# Editing a minibinder against a putative restriction endonuclease domain

The starting design was a 71-residue minibinder set against a bacterial putative restriction endonuclease domain-containing protein.

Target: MKGIKIDYIPRYTYNDYVKWEGRWELIEGMPYAMTPSPVFKHQVVSNNINIQLSKLLEGCRKCKALLPLDWKIDDDTVLQPDNSVVCEEVEGDYLIRPPIMIFEILSPATAFKDRNIKYKIYESQGVKYYIMVDIDAKVAEVFELINGSYKKLKDAQRNIIAFDLDNCRIDFDFGKIWE

Starting binder: PKLVKYEIFKKDGKLYVRVDGKEYELDDFDDVEDPDDVQAQVILMEDGGKRYVKINVQHKDKVVQYIYELN

In silico complex, binder last:
């Protein structure tokens, strides 16, 4: 038996989202499943990013490096970045303001990973630095928000790149995340 | 919502996804030669007492979302 393609699109809200089991994102009312179990390389890279960020931020009193944490942007949009930095106090259990920096570790060739949508959301929300990490190519695309639009700062492999996080500056070594 | 198992295949030159014994045509991907080059995510949804299946399909730079009512 075959279903039919329809114009009506069901929409979920944050109140629905909080009841779900497993790892999900909600984008404009539509659910997107996150990989239930990240592959080994994804975990190694994410962990290396977080360790370096945490070390570099020891001198930055208000900034914290985060592992995946819900960021509620709207009643119908909830994202969960792989790695992020917040330099504002967080009230409650999830973010309601944009992180200053986000890393997304790309999975090859899945429909779930439509990074065009997240790129535009992060840009419009004012995320100052957006880094897309390709673990297979060992290249990180680094974007900086300038005058409301992302400009590519660099394709980083083993580079050390300075990031200005409002109340501190960190020199992040991309050579240390791959292994 | 629930992530569900699926199979991508070609029949008579057209690309399909099979979900729980049902076949859905992916008519935006008729130019795909090898079904193994396609990535998909299939999600069962409920809204207002009705059930839907959302099929997100990607081949290279092309991404299409299909939504079918199951009632």
């Amino acid at each position: 038996m075959k279903g039919i393609k329809i114009d009506y699109i069901p929409r979920y809200t944050y109140n629905d989202y909080v009841k779900w089991e497993g790892r999900w994102e909600l984008i404009e009312g539509m659910p997107y499943a996150m990989t239930p179990s990240p592959v080994f390389k994804h975990q190694v890279v994410s962990n290396n990013i977080n360790i370096q960020l945490s070390k570099l931020l020891e001198g930055c009193r208000k900034c914290k490096a985060l592992l995946p944490l819900d960021w509620k942007i709207d009643d119908d949009t909830v994202l969960q970045p792989d790695n992020s930095v917040v330099c504002e106090e967080v009230e409650g259990d999830y973010l309601i303001r944009p992180p200053i920096m986000i890393f997304e570790i790309l999975s090859p060739a899945t429909a779930f990973k439509d990074r065009n949508i997240k790129y535009k959301i992060y840009e419009s929300q004012g995320v100052k630095y957006y880094i897309m990490v390709d673990i297979d190519a060992k290249v990180a695309e680094v974007f900086e928000l300038i005058n409301g639009s992302y400009k590519k700062l660099k394709d980083a492999q083993r580079n050390i790149i300075a990031f200005d996080l409002d109340n501190c500056r960190i020199d992040f070594d991309f050579g240390k995340i791959w292994e | 919502p629930k992530l569900v198992k699926y199979e991508i295949f070609k029949k008579d030159g057209k690309l399909y996804v099979r979900v729980d014994g049902k076949e859905y045509e992916l008519d935006d991907f008729d130019d795909v030669e090898d079904p193994d080059d396609v990535q998909a995510q299939v999600i069962l949804m409920e809204d207002g007492g009705k059930r839907y299946v959302k099929i997100n399909v990607q081949h290279k730079d092309k991404v299409v979302q299909y939504i079918y009512e199951l009632n």

The binder presented mainly its fourth, fifth and sixth strands. Its P1, L3, Q41, I43, M45 and K54 covered a largely hydrophobic patch around target W24 and M30 to A33, while Y52 and residues 66 to 68 met the target's N-terminal loop. All structures and effects on binding described here were predicted by computer, not measured.

## Round 1

With L3→Y and I67→V, the modelled interface deteriorated. L3 had rested against target A33, and I67 against target I6. The variant could not be placed reliably, so neither edit could be singled out.

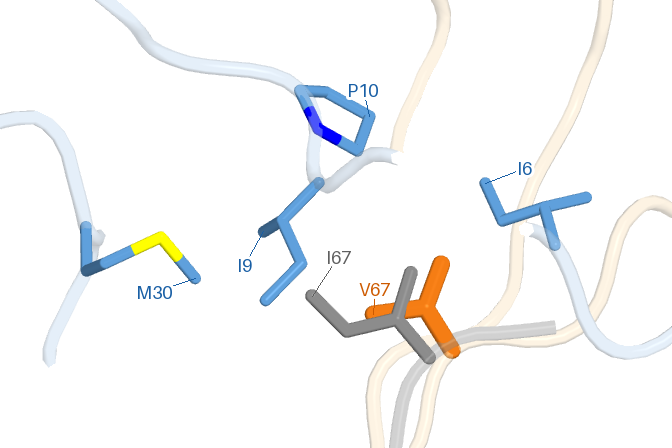
I67→V near target I6, I9, P10 and M30, with the old side chain gray, the new one orange and target residues blue. In every panel, a dashed line is a polar contact in that particular model; a bond that most other predictions lack is treated as absent in the text.

## Round 2

P1→L, Y52→W, Q58→L and Y68→T made the modelled interface deteriorate sharply, leaving its arrangement uncertain. P1 had nestled against target W20, W24 and P31, while Y52 and Y68 had lined the target's N-terminal loop; Q58 was peripheral. Disturbing several rings at once may have been too much.

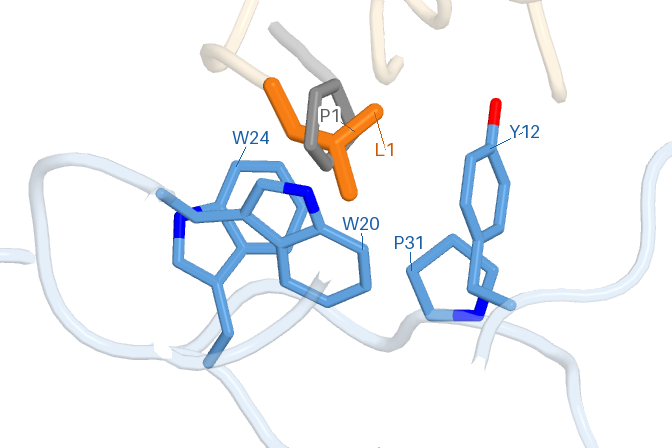
P1→L beside target Y12, W20, W24 and P31.

## Round 3

After M45→E and Y68→W, the modelled interface deteriorated severely, and no dependable placement emerged. M45 had lain among target P10, Y12, M30 and P31, a greasy setting likely to disfavor a carboxylate. The larger tryptophan might also have fitted poorly along target G3 to K5.

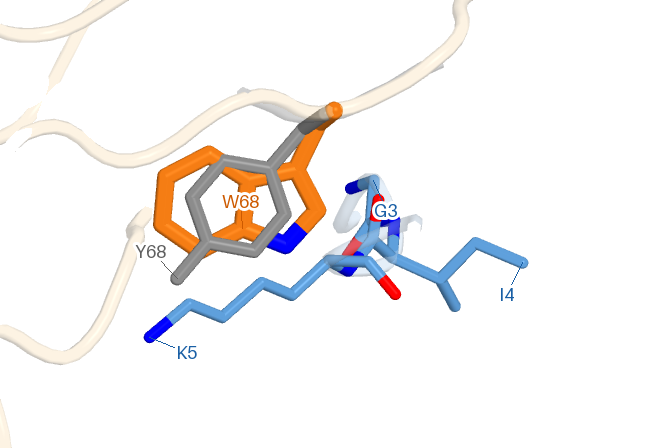
Y68→W laid onto the earlier design's pose, beside target G3, I4 and K5.

## Round 4

Q41→I with I43→W caused the modelled interface to deteriorate. Q41 had hydrogen-bonded to the backbone of target A33, which an isoleucine side chain cannot do. Tryptophan may have crowded the space I43 filled against target W24 and P31, though the variant's position was too uncertain to tell.

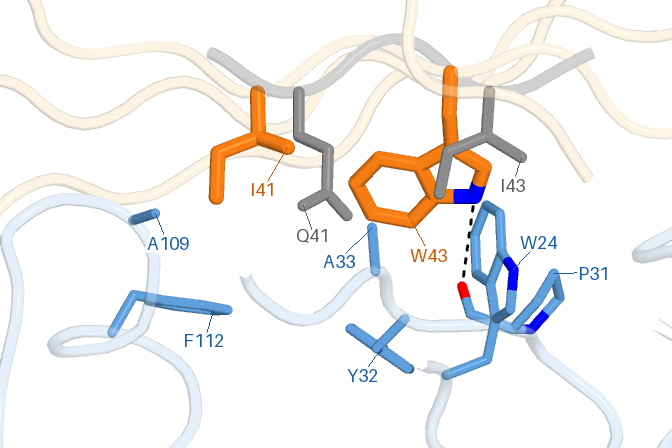
I43→W and Q41→I near target W24, P31, Y32 and A33.

## Round 5

K2→E, Q41→M, I43→Y and Q58→A were tried together, and the modelled interface deteriorated, with no trustworthy pose. K2 and Q58 had only grazed the target, so suspicion fell again on losing the amide at 41 and enlarging 43.

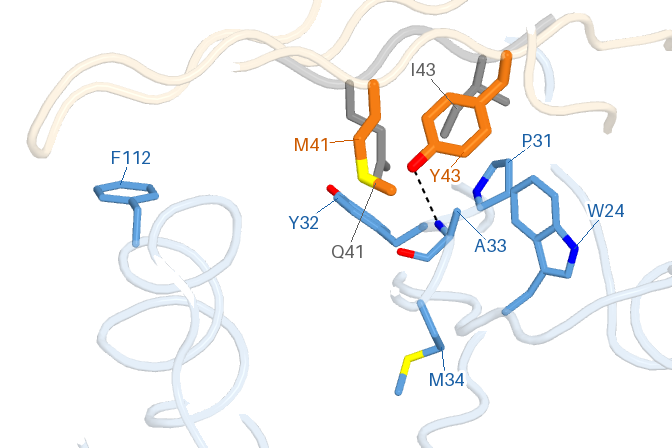
I43→Y and Q41→M near target W24, P31, Y32 and A33.

## Round 6

Under P1→L and Q39→L, the modelled interface deteriorated and the binder's placement became doubtful. Q39 had merely brushed target A109. Proline's compact ring, which stacks well on aromatic side chains such as target W20 and W24, seemed the likelier loss.

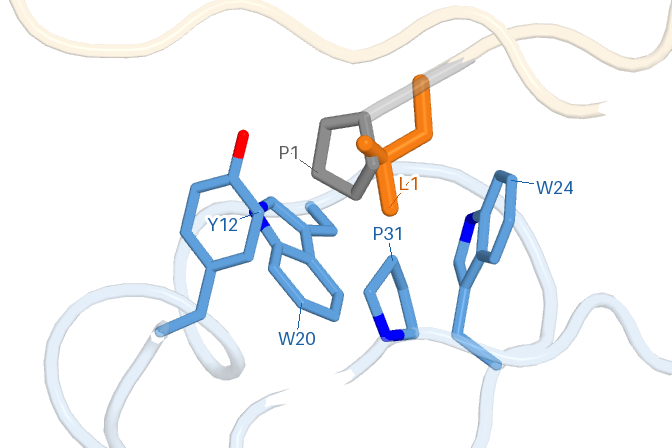
P1→L among target Y12, W20, W24 and P31.

## Round 7

Q41→R alone made the modelled interface deteriorate, without a reliable pose. Arginine can donate hydrogen bonds, but it is longer and charged, so glutamine's fit to the target A33 backbone probably depended on size and neutrality too. The starting design remained the running best.

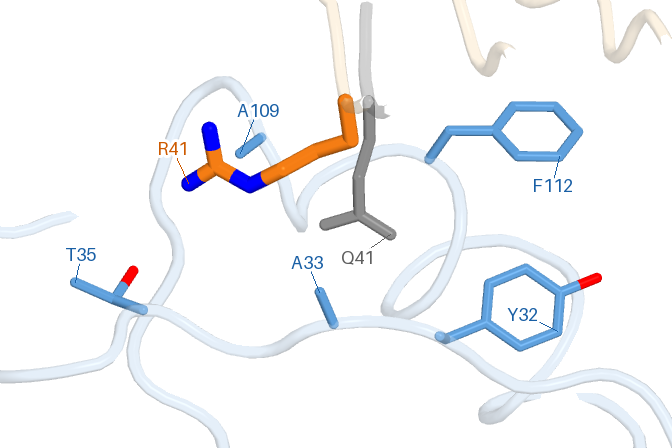
Q41→R near target Y32, A33, T35, A109 and F112.

## Round 8

With E69→Q, the modelled interface improved. E69 had lightly touched target I4 and I6, and Q69 only skimmed I6, so the contacts did not explain the gain. Removing a charge beside hydrophobic residues may have helped. The edit entered the running best.

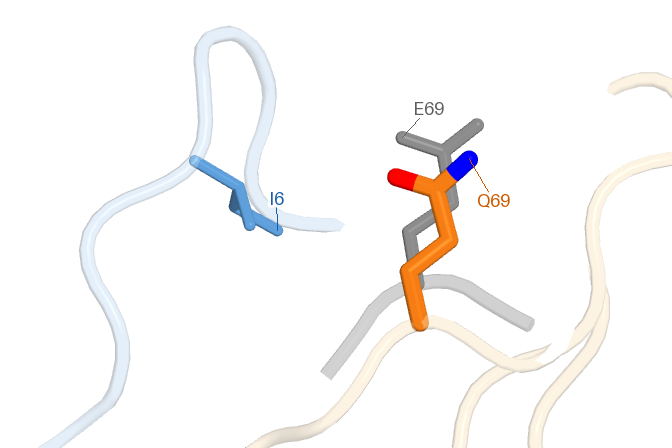
E69→Q beside target I6.

## Round 9

D47→Y and G48→K improved the modelled interface, and both were kept. D47 had touched target P10 and hydrogen-bonded to target Y8. Y47 instead spread across target P10, R11 and Y12 and hydrogen-bonded to the R11 backbone. Neither residue at 48 made steady contact, making the broad tyrosine ring the likelier contributor.

Elsewhere, binder Y52 and Q69 gained hydrogen bonds to the backbone of target Y8 and D7, respectively, while binder M45 lost contact with target P10.

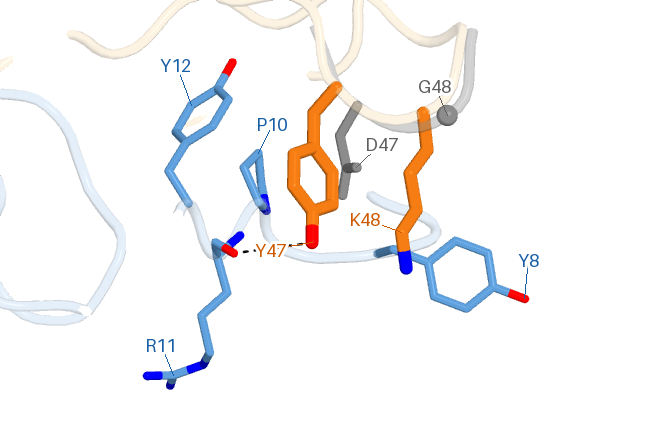
D47→Y and G48→K near target Y8, P10, R11 and Y12.

## Round 10

Q41→N, I43→Q, Y47→Q and I67→Y brought a steep deterioration of the modelled interface, and no credible placement. The edits shortened the amide that reached target A33, made two packing residues polar, and enlarged a side chain then lying against target M1, I6 and M30. Any of these could have contributed.

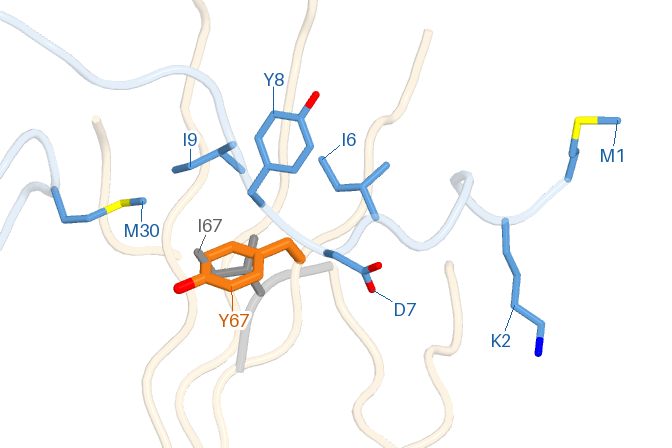
I67→Y near target M1, K2, I6 and M30.

## Round 11

V63→G and I67→V improved the modelled interface and joined the running best. G63 largely gave up valine's contact with target F112. V67 kept target M1 and a backbone hydrogen bond to target K2, but lost I6, M30 and the bond to I4. Binder Q58 gained a hydrogen bond to the target P108 backbone.

Smaller side chains may have let the strand settle, though the contacts offered no clear explanation. I67→V had also appeared in round 1, so its effect was either masked there by L3→Y or dependent on context.

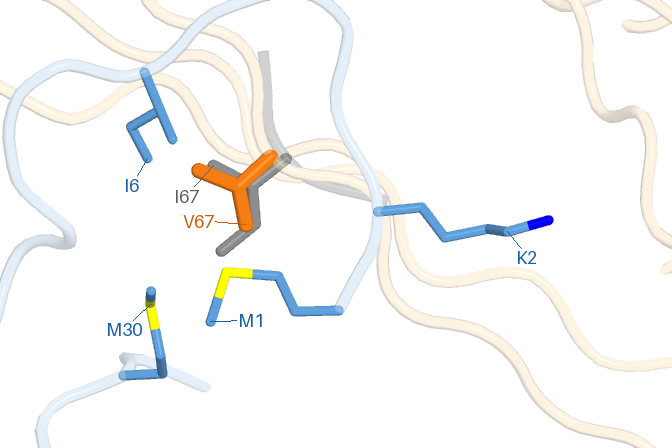
I67→V near target M1, K2, I6 and M30.

## Round 12

Y52→F and V64→A left the modelled interface essentially unchanged, and neither was kept. F52 preserved the packing against target I6 and P10 and added Y8, suggesting that the ring mattered more than its hydroxyl. A64 lost only a faint contact with target K2.

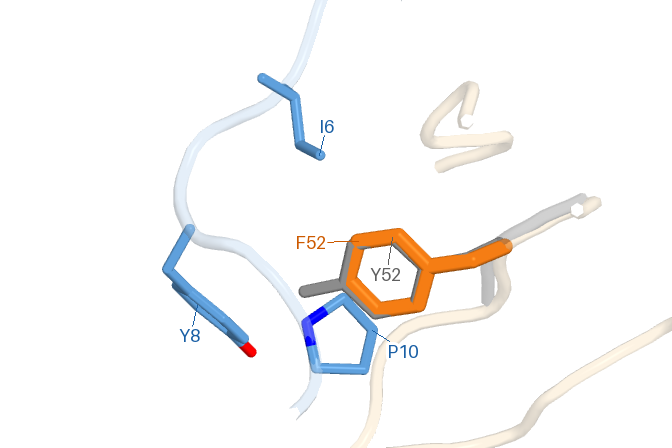
Y52→F beside target I6, Y8 and P10.

## Round 13

Following K54→H, N56→D, Q65→D and Y68→H, the modelled interface improved, and this variant became the running best. H54 kept lysine's contact with target M30 and its hydrogen bond to the P31 backbone, while its packing shifted from P31 to Y32. D56 pressed against target Y32, which asparagine had only grazed, and formed a salt bridge with target K113.

D65 retained the hydrogen bonds to target K2 and Y32 and added packing against M1 and Y32, whereas H68 withdrew from target G3 and I4. Enclosing Y32 and pairing charges plausibly drove the gain, but no edit was tested alone.

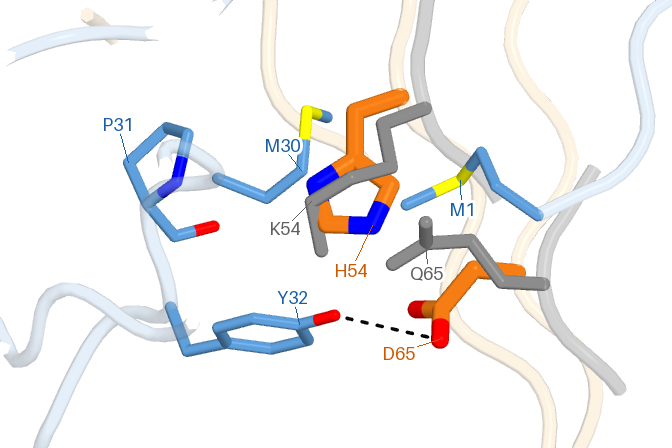
Q65→D and K54→H around target M1, M30, P31 and Y32.

## Round 14

The modelled interface deteriorated with P1→V, H54→Q, K62→R and V67→F. V1 kept proline's contacts and added target Y12, while position 62 stayed marginal. Q54 still hydrogen-bonded to the target P31 backbone but no longer leaned on M30 or Y32, and F67 traded target I6 for M30. Those lost contacts were the likeliest cost.

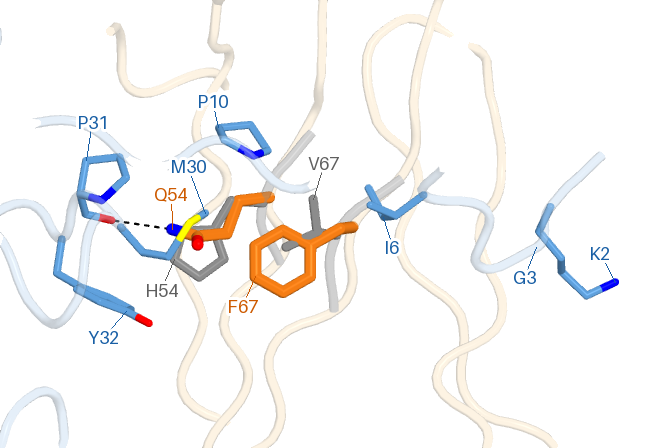
V67→F and H54→Q near target I6, M30, P31 and Y32.

## Round 15

Q39→Y and E46→D made no appreciable difference to the modelled interface and were not kept. Y39 lay against target P108 and A109, as glutamine had. Position 46 hydrogen-bonded to target Y12 through its own backbone, which probably explained its tolerance of a shorter side chain.

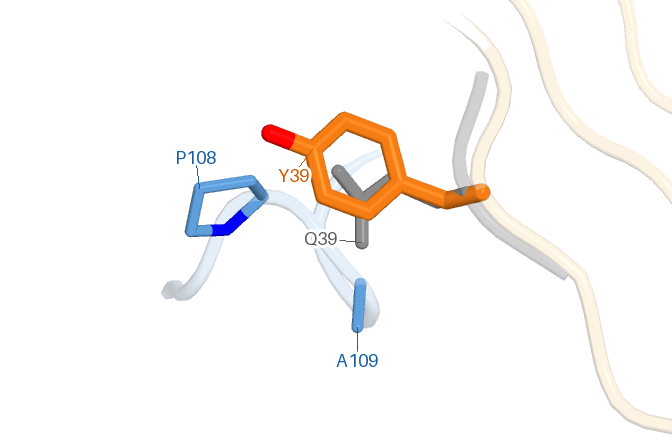
Q39→Y beside target P108 and A109.

## The final design

The overall best came from round 13, with a confidently modelled interface greatly improved over the start. It carried D47→Y, G48→K, K54→H, N56→D, V63→G, Q65→D, I67→V, Y68→H and E69→Q.

Final binder: PKLVKYEIFKKDGKLYVRVDGKEYELDDFDDVEDPDDVQAQVILMEYKGKRYVHIDVQHKDKGVDYVHQLN

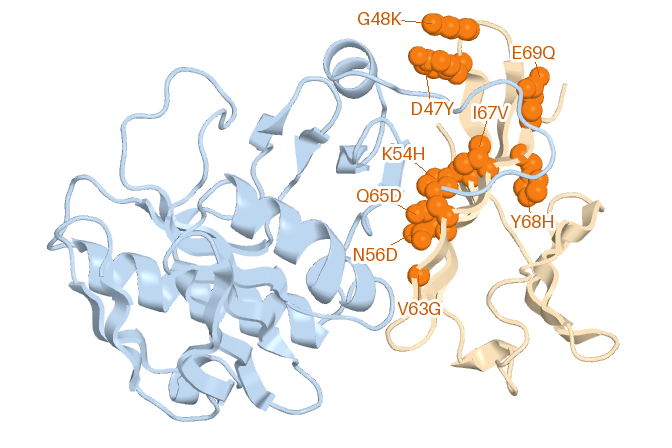
The final complex, with the target pale blue, the binder pale orange and side chains differing from the start as orange spheres.

## What this target wants

The predictions favored a compact hydrophobic core, with binder P1, I43 and M45 covering target W20, W24, M30 and P31, and Q41 hydrogen-bonding to the target A33 backbone. Along the target's N-terminal loop, they favored tyrosine at 47, an aromatic ring at 52, a modest aliphatic residue at 67 and neutral glutamine at 69. Around target Y32, they favored histidine at 54 with aspartates at 56 and 65, the former pairing with target K113.

Replacing Q41 was the clearest thing to avoid. Replacing P1, making 43 bulky or polar, charging 45 and placing an aromatic ring at 67 also accompanied poorer predictions, although always alongside other edits.